# Substitutions in a minibinder against a lipocalin-family protein

The target is a lipocalin/cytosolic fatty-acid binding domain-containing protein from Lamiinae.

Target sequence: MVQISGKYEPVENVNFYEFLVKMGIPEAKAKVGNERKSAFEVAVDGDKIRFISGINNKTTELVLGKEVEETLPMDIKVKSVAKLDGNVVTIESKKPEENFGGRRILTFTDSGLEMKIIVDKEGVPEAKRVYKRI

Starting binder: EEEEEEEEMERKRRELRRLVKRLRKHGNSRKVYVYLFFFALAFSFGLSVDDLEILIAFVEKMLKMMKEEEEEEQ

All structures and binding outcomes here are computed predictions, and none has been measured.

## 1. F39→L + D50→E

Binder F39, in helix 2, rests against target F16, F19 and L20, while D50, in helix 3, meets target G33. With both substitutions applied, predicted binding is enhanced, and this mutant becomes the running best.

L39 moves to target M23 and I25, and E50 hydrogen-bonds to the backbone of target E35 despite their like charges. Either change could explain the gain.

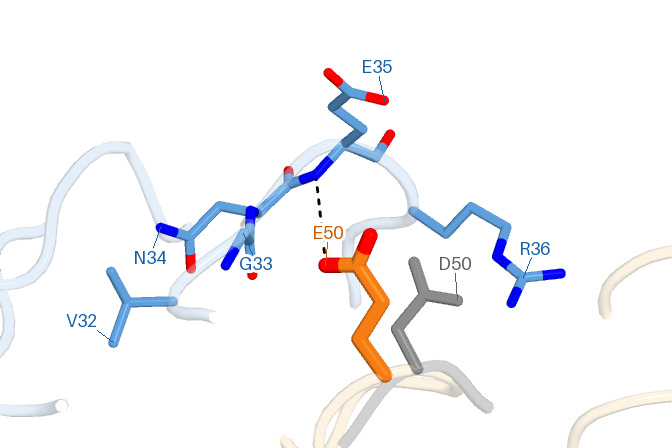
D50→E near target E35 and R36, with the old side chain gray, the new one orange and target residues blue. The close-ups each come from a single predicted structure, whose polar contacts are dashed; the description keeps to bonds found in a majority of the models.

## 2. R24→F

Binder R24, in helix 1, hydrogen-bonds to the backbone of target M74 and D75. Taken alone, R24→F is predicted to bind about as tightly as the running best, so it is set aside.

The ring only grazes target I76, suggesting that arginine's hydrogen bonds add little.

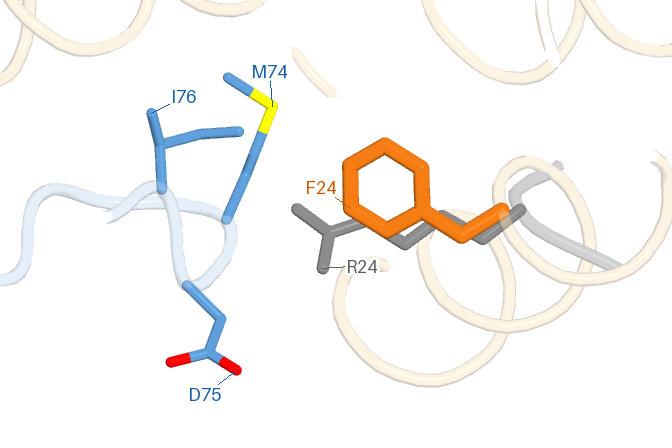
R24→F beside target M74, D75 and I76.

## 3. M9→F + V34→E

Binder M9, in helix 1, touches target I55, and V34, in helix 2, touches target F100. Against the running best, the predicted advantage goes to the mutant, and both substitutions carry forward.

F9 adds target N56, while E34 keeps F100 and forms a salt bridge with target K121. Charge pairing plausibly helps, though the larger ring may also contribute.

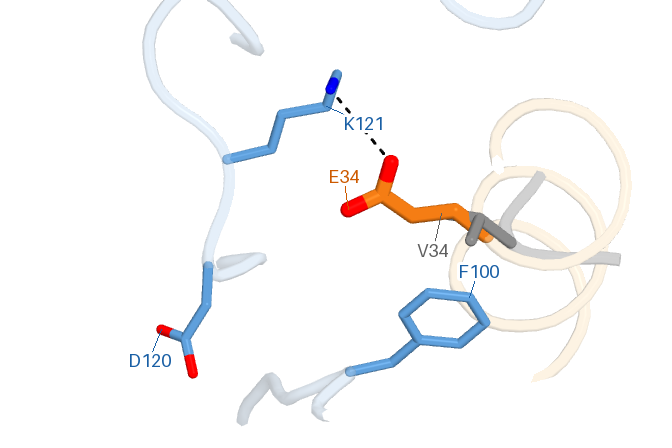
V34→E beside target F100 and K121.

## 4. F45→P

Binder F45, in the loop after helix 2, lies against target F40, F51, I91 and M115. Placed in the running best, F45→P shifts computed binding favorably and is kept.

Proline retains target F40 and M115, and its backbone hydrogen-bonds to target R129. Its rigid ring may favor a loop shape that matters more than side-chain bulk.

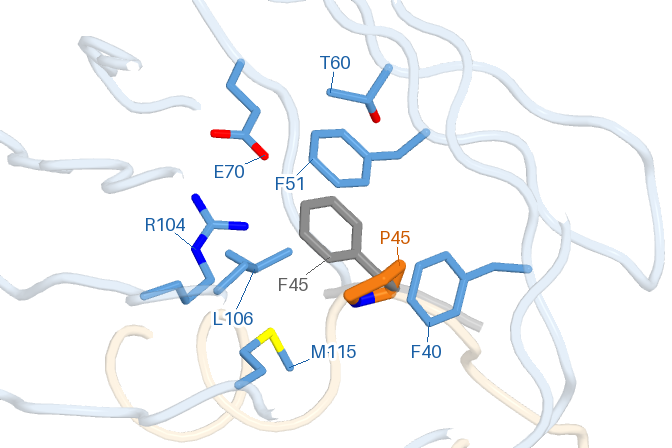
F45→P among target F40, F51 and M115.

## 5. E10→D + L55→Y

Binder E10, in helix 1, hydrogen-bonds to target N56, and L55, in helix 3, contacts target M74. The mutant's modelled interaction loses strength against the running best, which stands.

D10 has no lasting contact, while Y55 still meets M74. Aspartate may be too short, or tyrosine too bulky.

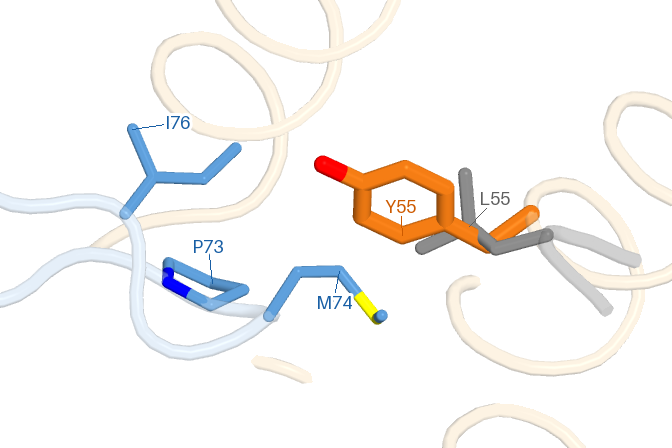
L55→Y near target P73, M74 and I76.

## 6. E6→D + L41→S

Binder E6, in helix 1, touches target N56, while L41, in helix 2, sits against target L72, G102 and R104. Predicted binding trails far behind that of the running best, and neither substitution is kept.

Both smaller residues make only glancing contacts. Serine probably leaves a gap against the target's strands, although its effect is not isolated.

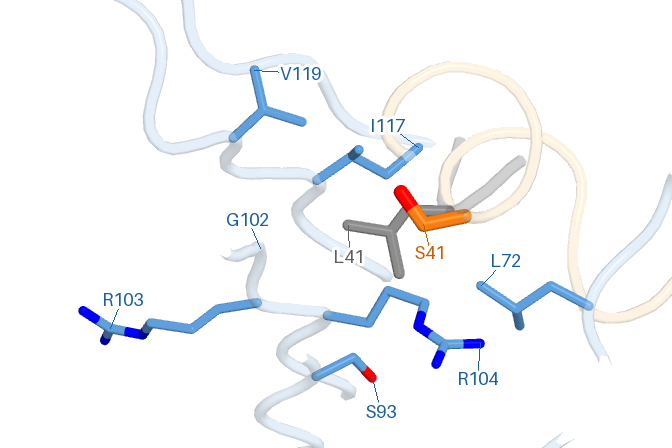
L41→S facing target L72, G102 and R104.

## 7. E34→D + L47→E

Binder E34 touches target F100 and pairs with K121, while the binder's loop residue L47 meets target P73. With these substitutions, expected binding is reduced, so both are dropped.

D34 pairs with target K95 instead, and E47 stays on P73. The new salt bridge may be less useful, or a charge may suit the nonpolar proline poorly.

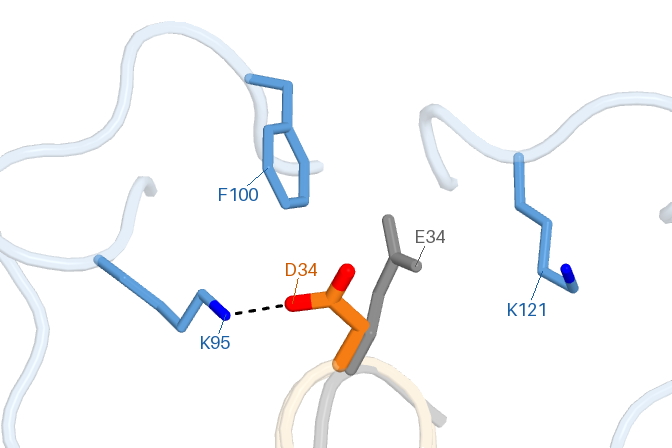
E34→D near target K95, F100 and K121.

## 8. R17→M + F37→Y + F43→I

Binder R17, in helix 1, touches target D75. In helix 2, F37 lies on target V78, F100 and G101, and F43 on target F16 and L20. This mutant is predicted to bind far less tightly than the running best and is discarded.

M17 meets target M74, Y37 hydrogen-bonds to the backbone of target S93 and G102, and I43 shifts to target P73 and R36. The new bonds may not repay burying a hydroxyl and losing F43's aromatic packing.

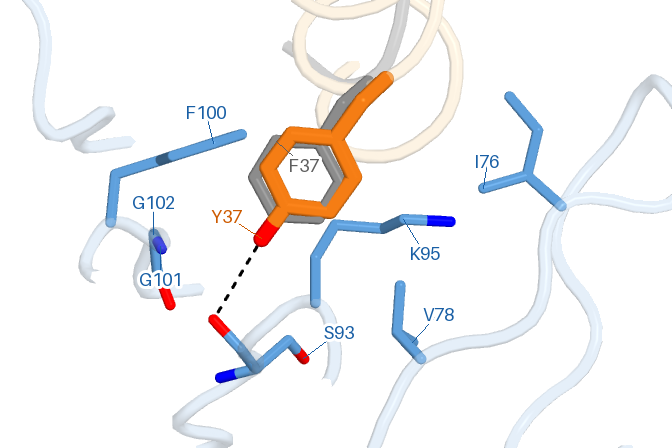
F37→Y among target V78, S93, F100 and G102.

## 9. R13→E + L36→M + D51→G

Binder R13, in helix 1, has no lasting target contact. L36, in helix 2, touches target M74, and D51, in helix 3, skims target G33. Compared with the running best, the mutant has the computed advantage and takes its place.

M36 still meets M74, while E13 and G51 hold no steady contacts. Elsewhere, binder E8 gains a salt bridge with target R36, but other bonds disappear. The contacts do not clearly explain the improvement.

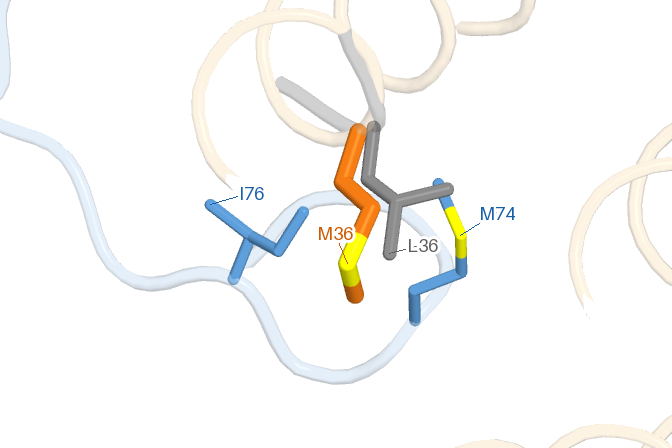
L36→M beside target M74 and I76.

## 10. E6→L

Binder E6 rests on target N56. Introduced into the running best, E6→L leaves predicted binding about where it was and is not adopted.

Leucine reaches target I55 as well as N56, but this extra nonpolar contact apparently brings little net benefit.

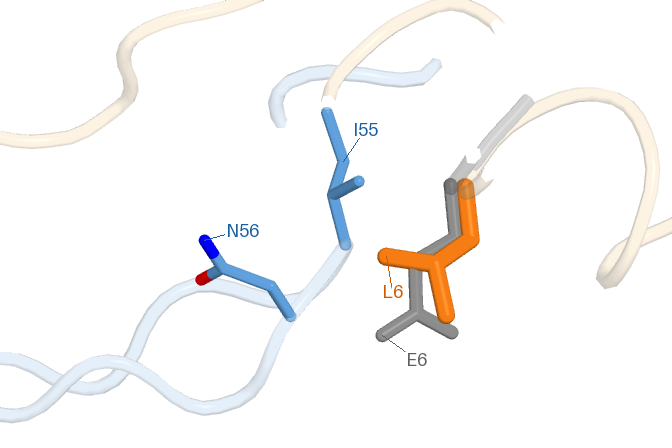
E6→L beside target I55 and N56.

## 11. M36→I + S48→I

Binder M36 contacts target M74, and loop residue S48 brushes target S38 and I55. The modelled interaction weakens relative to the running best, so neither substitution stays.

I36 adds target I76, and I48 settles against target I55. These contacts do not explain the loss, though branching near the backbone might strain the helix or loop.

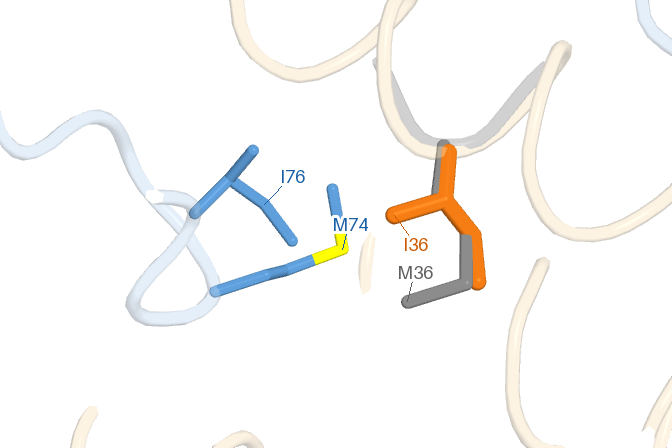
M36→I beside target M74 and I76.

## 12. L39→I + L41→N

Binder L39 touches target M23 and I25, and L41 touches target L72, G102 and R104. Computed binding falls far short of the running best, which is retained.

I39 adds target M74. N41 hydrogen-bonds to R104 but gives up L72 and G102. As with serine, a polar residue seems a poor replacement for L41, although neither was tried alone.

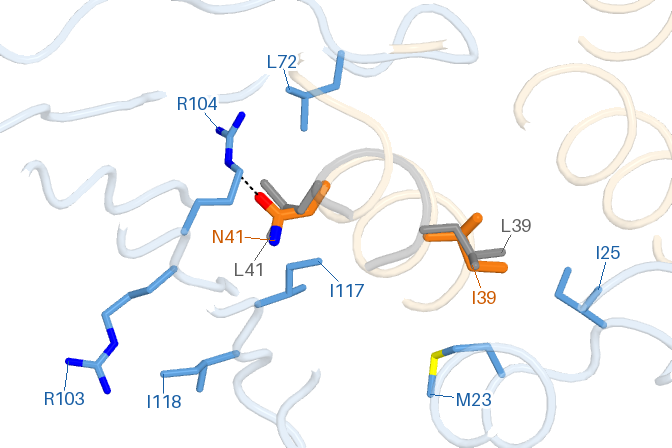
L41→N and L39→I with target M23, I25, L72 and R104.

## 13. F37→N + F58→I

Binder F37 nestles among target V78, K94, K95, F100 and G101, while F58, in helix 3, meets target I25. With both replaced, predicted binding is greatly reduced, and the mutant is dropped.

I58 keeps I25. N37 hydrogen-bonds to target K95 and E98, but of the ring's packing only F100 remains. That lost packing is the likelier cause.

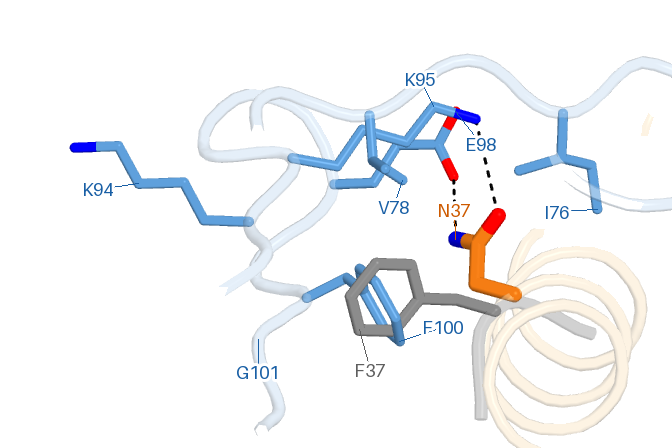
F37→N among target V78, K95, E98 and F100.

## 14. Y35→F

Binder Y35, in helix 2, leans on target M23 and K121. On its own, Y35→F is expected to bind about as tightly as the running best, so tyrosine stays.

Phenylalanine preserves both contacts, suggesting that the hydroxyl is dispensable.

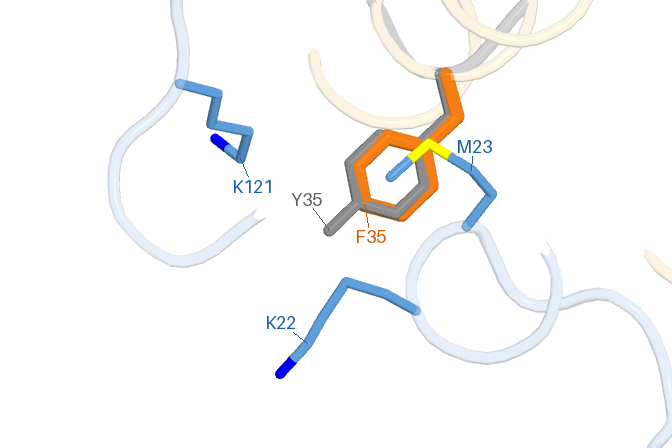
Y35→F near target K22, M23 and K121.

## 15. F38→M + A42→V + P45→F

In binder helix 2, F38 touches target M23, V119 and K121, while A42 touches target F16, F19 and I117 and bonds through its backbone to R129. Binder P45 meets target F40, F51 and M115. The predicted advantage goes to the running best by a wide margin, and it stands.

M38 shifts toward target F19 and V124, V42 loses F19 and the R129 bond, and F45 reaches further across the strands. Valine may crowd a tight site, and restoring F45 reverses an earlier gain.

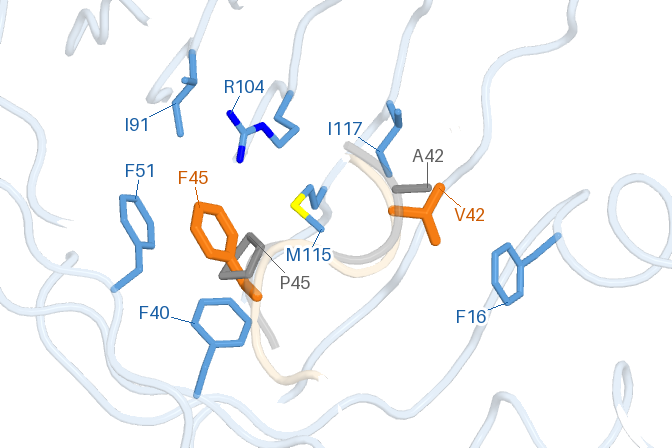
P45→F and A42→V with target F16, F40, M115 and I117.

## 16. Y35→N + I54→V + E72→A

Binder Y35 contacts target M23 and K121. In helix 3, I54 touches target I25 and V32, while E72 has no regular partner. Together, the substitutions leave computed binding essentially unchanged and are not carried forward.

N35 hydrogen-bonds to the M23 backbone, V54 keeps I25, and A72 remains unengaged. These positions appear to tolerate smaller residues.

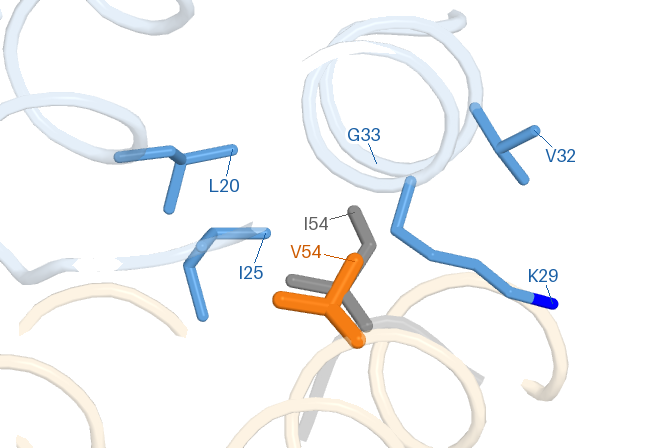
I54→V near target I25, K29 and V32.

## 17. L16→F + I54→S

Binder L16, in helix 1, touches target M74, and I54 touches target I25 and V32. The modelled interaction roughly keeps the strength of the running best, which stays in place.

The new phenylalanine still meets M74, while S54 hydrogen-bonds to the backbone of target K29. That bond may offset the lost nonpolar contact.

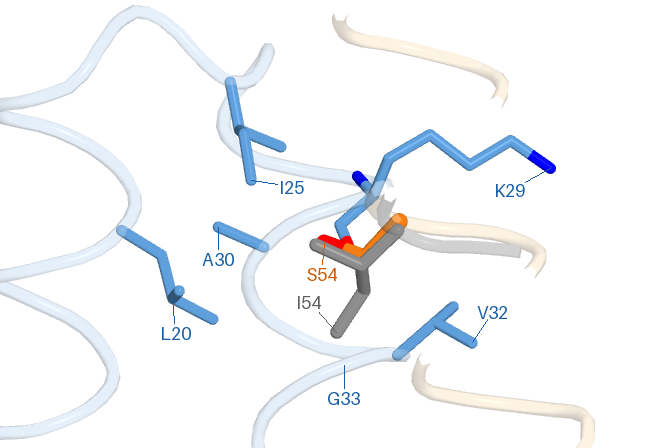
I54→S near target I25, K29 and V32.

## 18. E34→K + P45→V

Binder E34 touches target F100 and pairs with K121, while binder P45 meets target F40, F51 and M115. Predicted binding trails that of the running best, and neither substitution is kept.

K34 retains F100 but loses the salt bridge, and V45 keeps proline's partners. Charge reversal, a looser loop or both could be responsible.

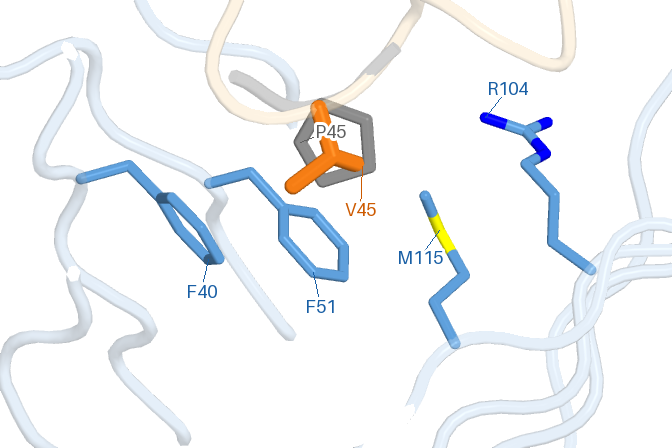
P45→V among target F40, F51 and M115.

## The overall best design

Mutant 9 is the overall best, with far better predicted binding than the start. It carries M9→F + R13→E + V34→E + L36→M + F39→L + F45→P + D50→E + D51→G.

Final binder: EEEEEEEEFERKERELRRLVKRLRKHGNSRKVYEYMFFLALAFSPGLSVEGLEILIAFVEKMLKMMKEEEEEEQ

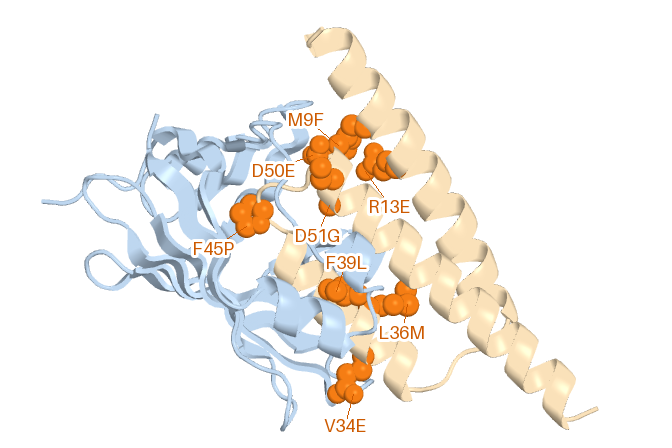
The final complex, with the target pale blue, the binder pale orange and side chains that differ from the start as orange spheres.

## What this target wants

The predictions favor a largely nonpolar binder helix 2: F37 against target V78 and F100, L41 against target L72, and a small A42 and aromatic F43 against target F16. They also favor glutamate at binder position 34, within reach of target K121. These preferences are inferred from combined substitutions. Only proline at loop position 45 improves predicted binding in isolation.

Binder positions 6, 24, 35 and 54 appear more forgiving. The predictions argue against polar residues at binder positions 37 and 41, added bulk at 42 and 45, and a shortened or positive side chain at 34. At the center of this interface, they favor keeping close nonpolar packing over trading it for hydrogen bonds.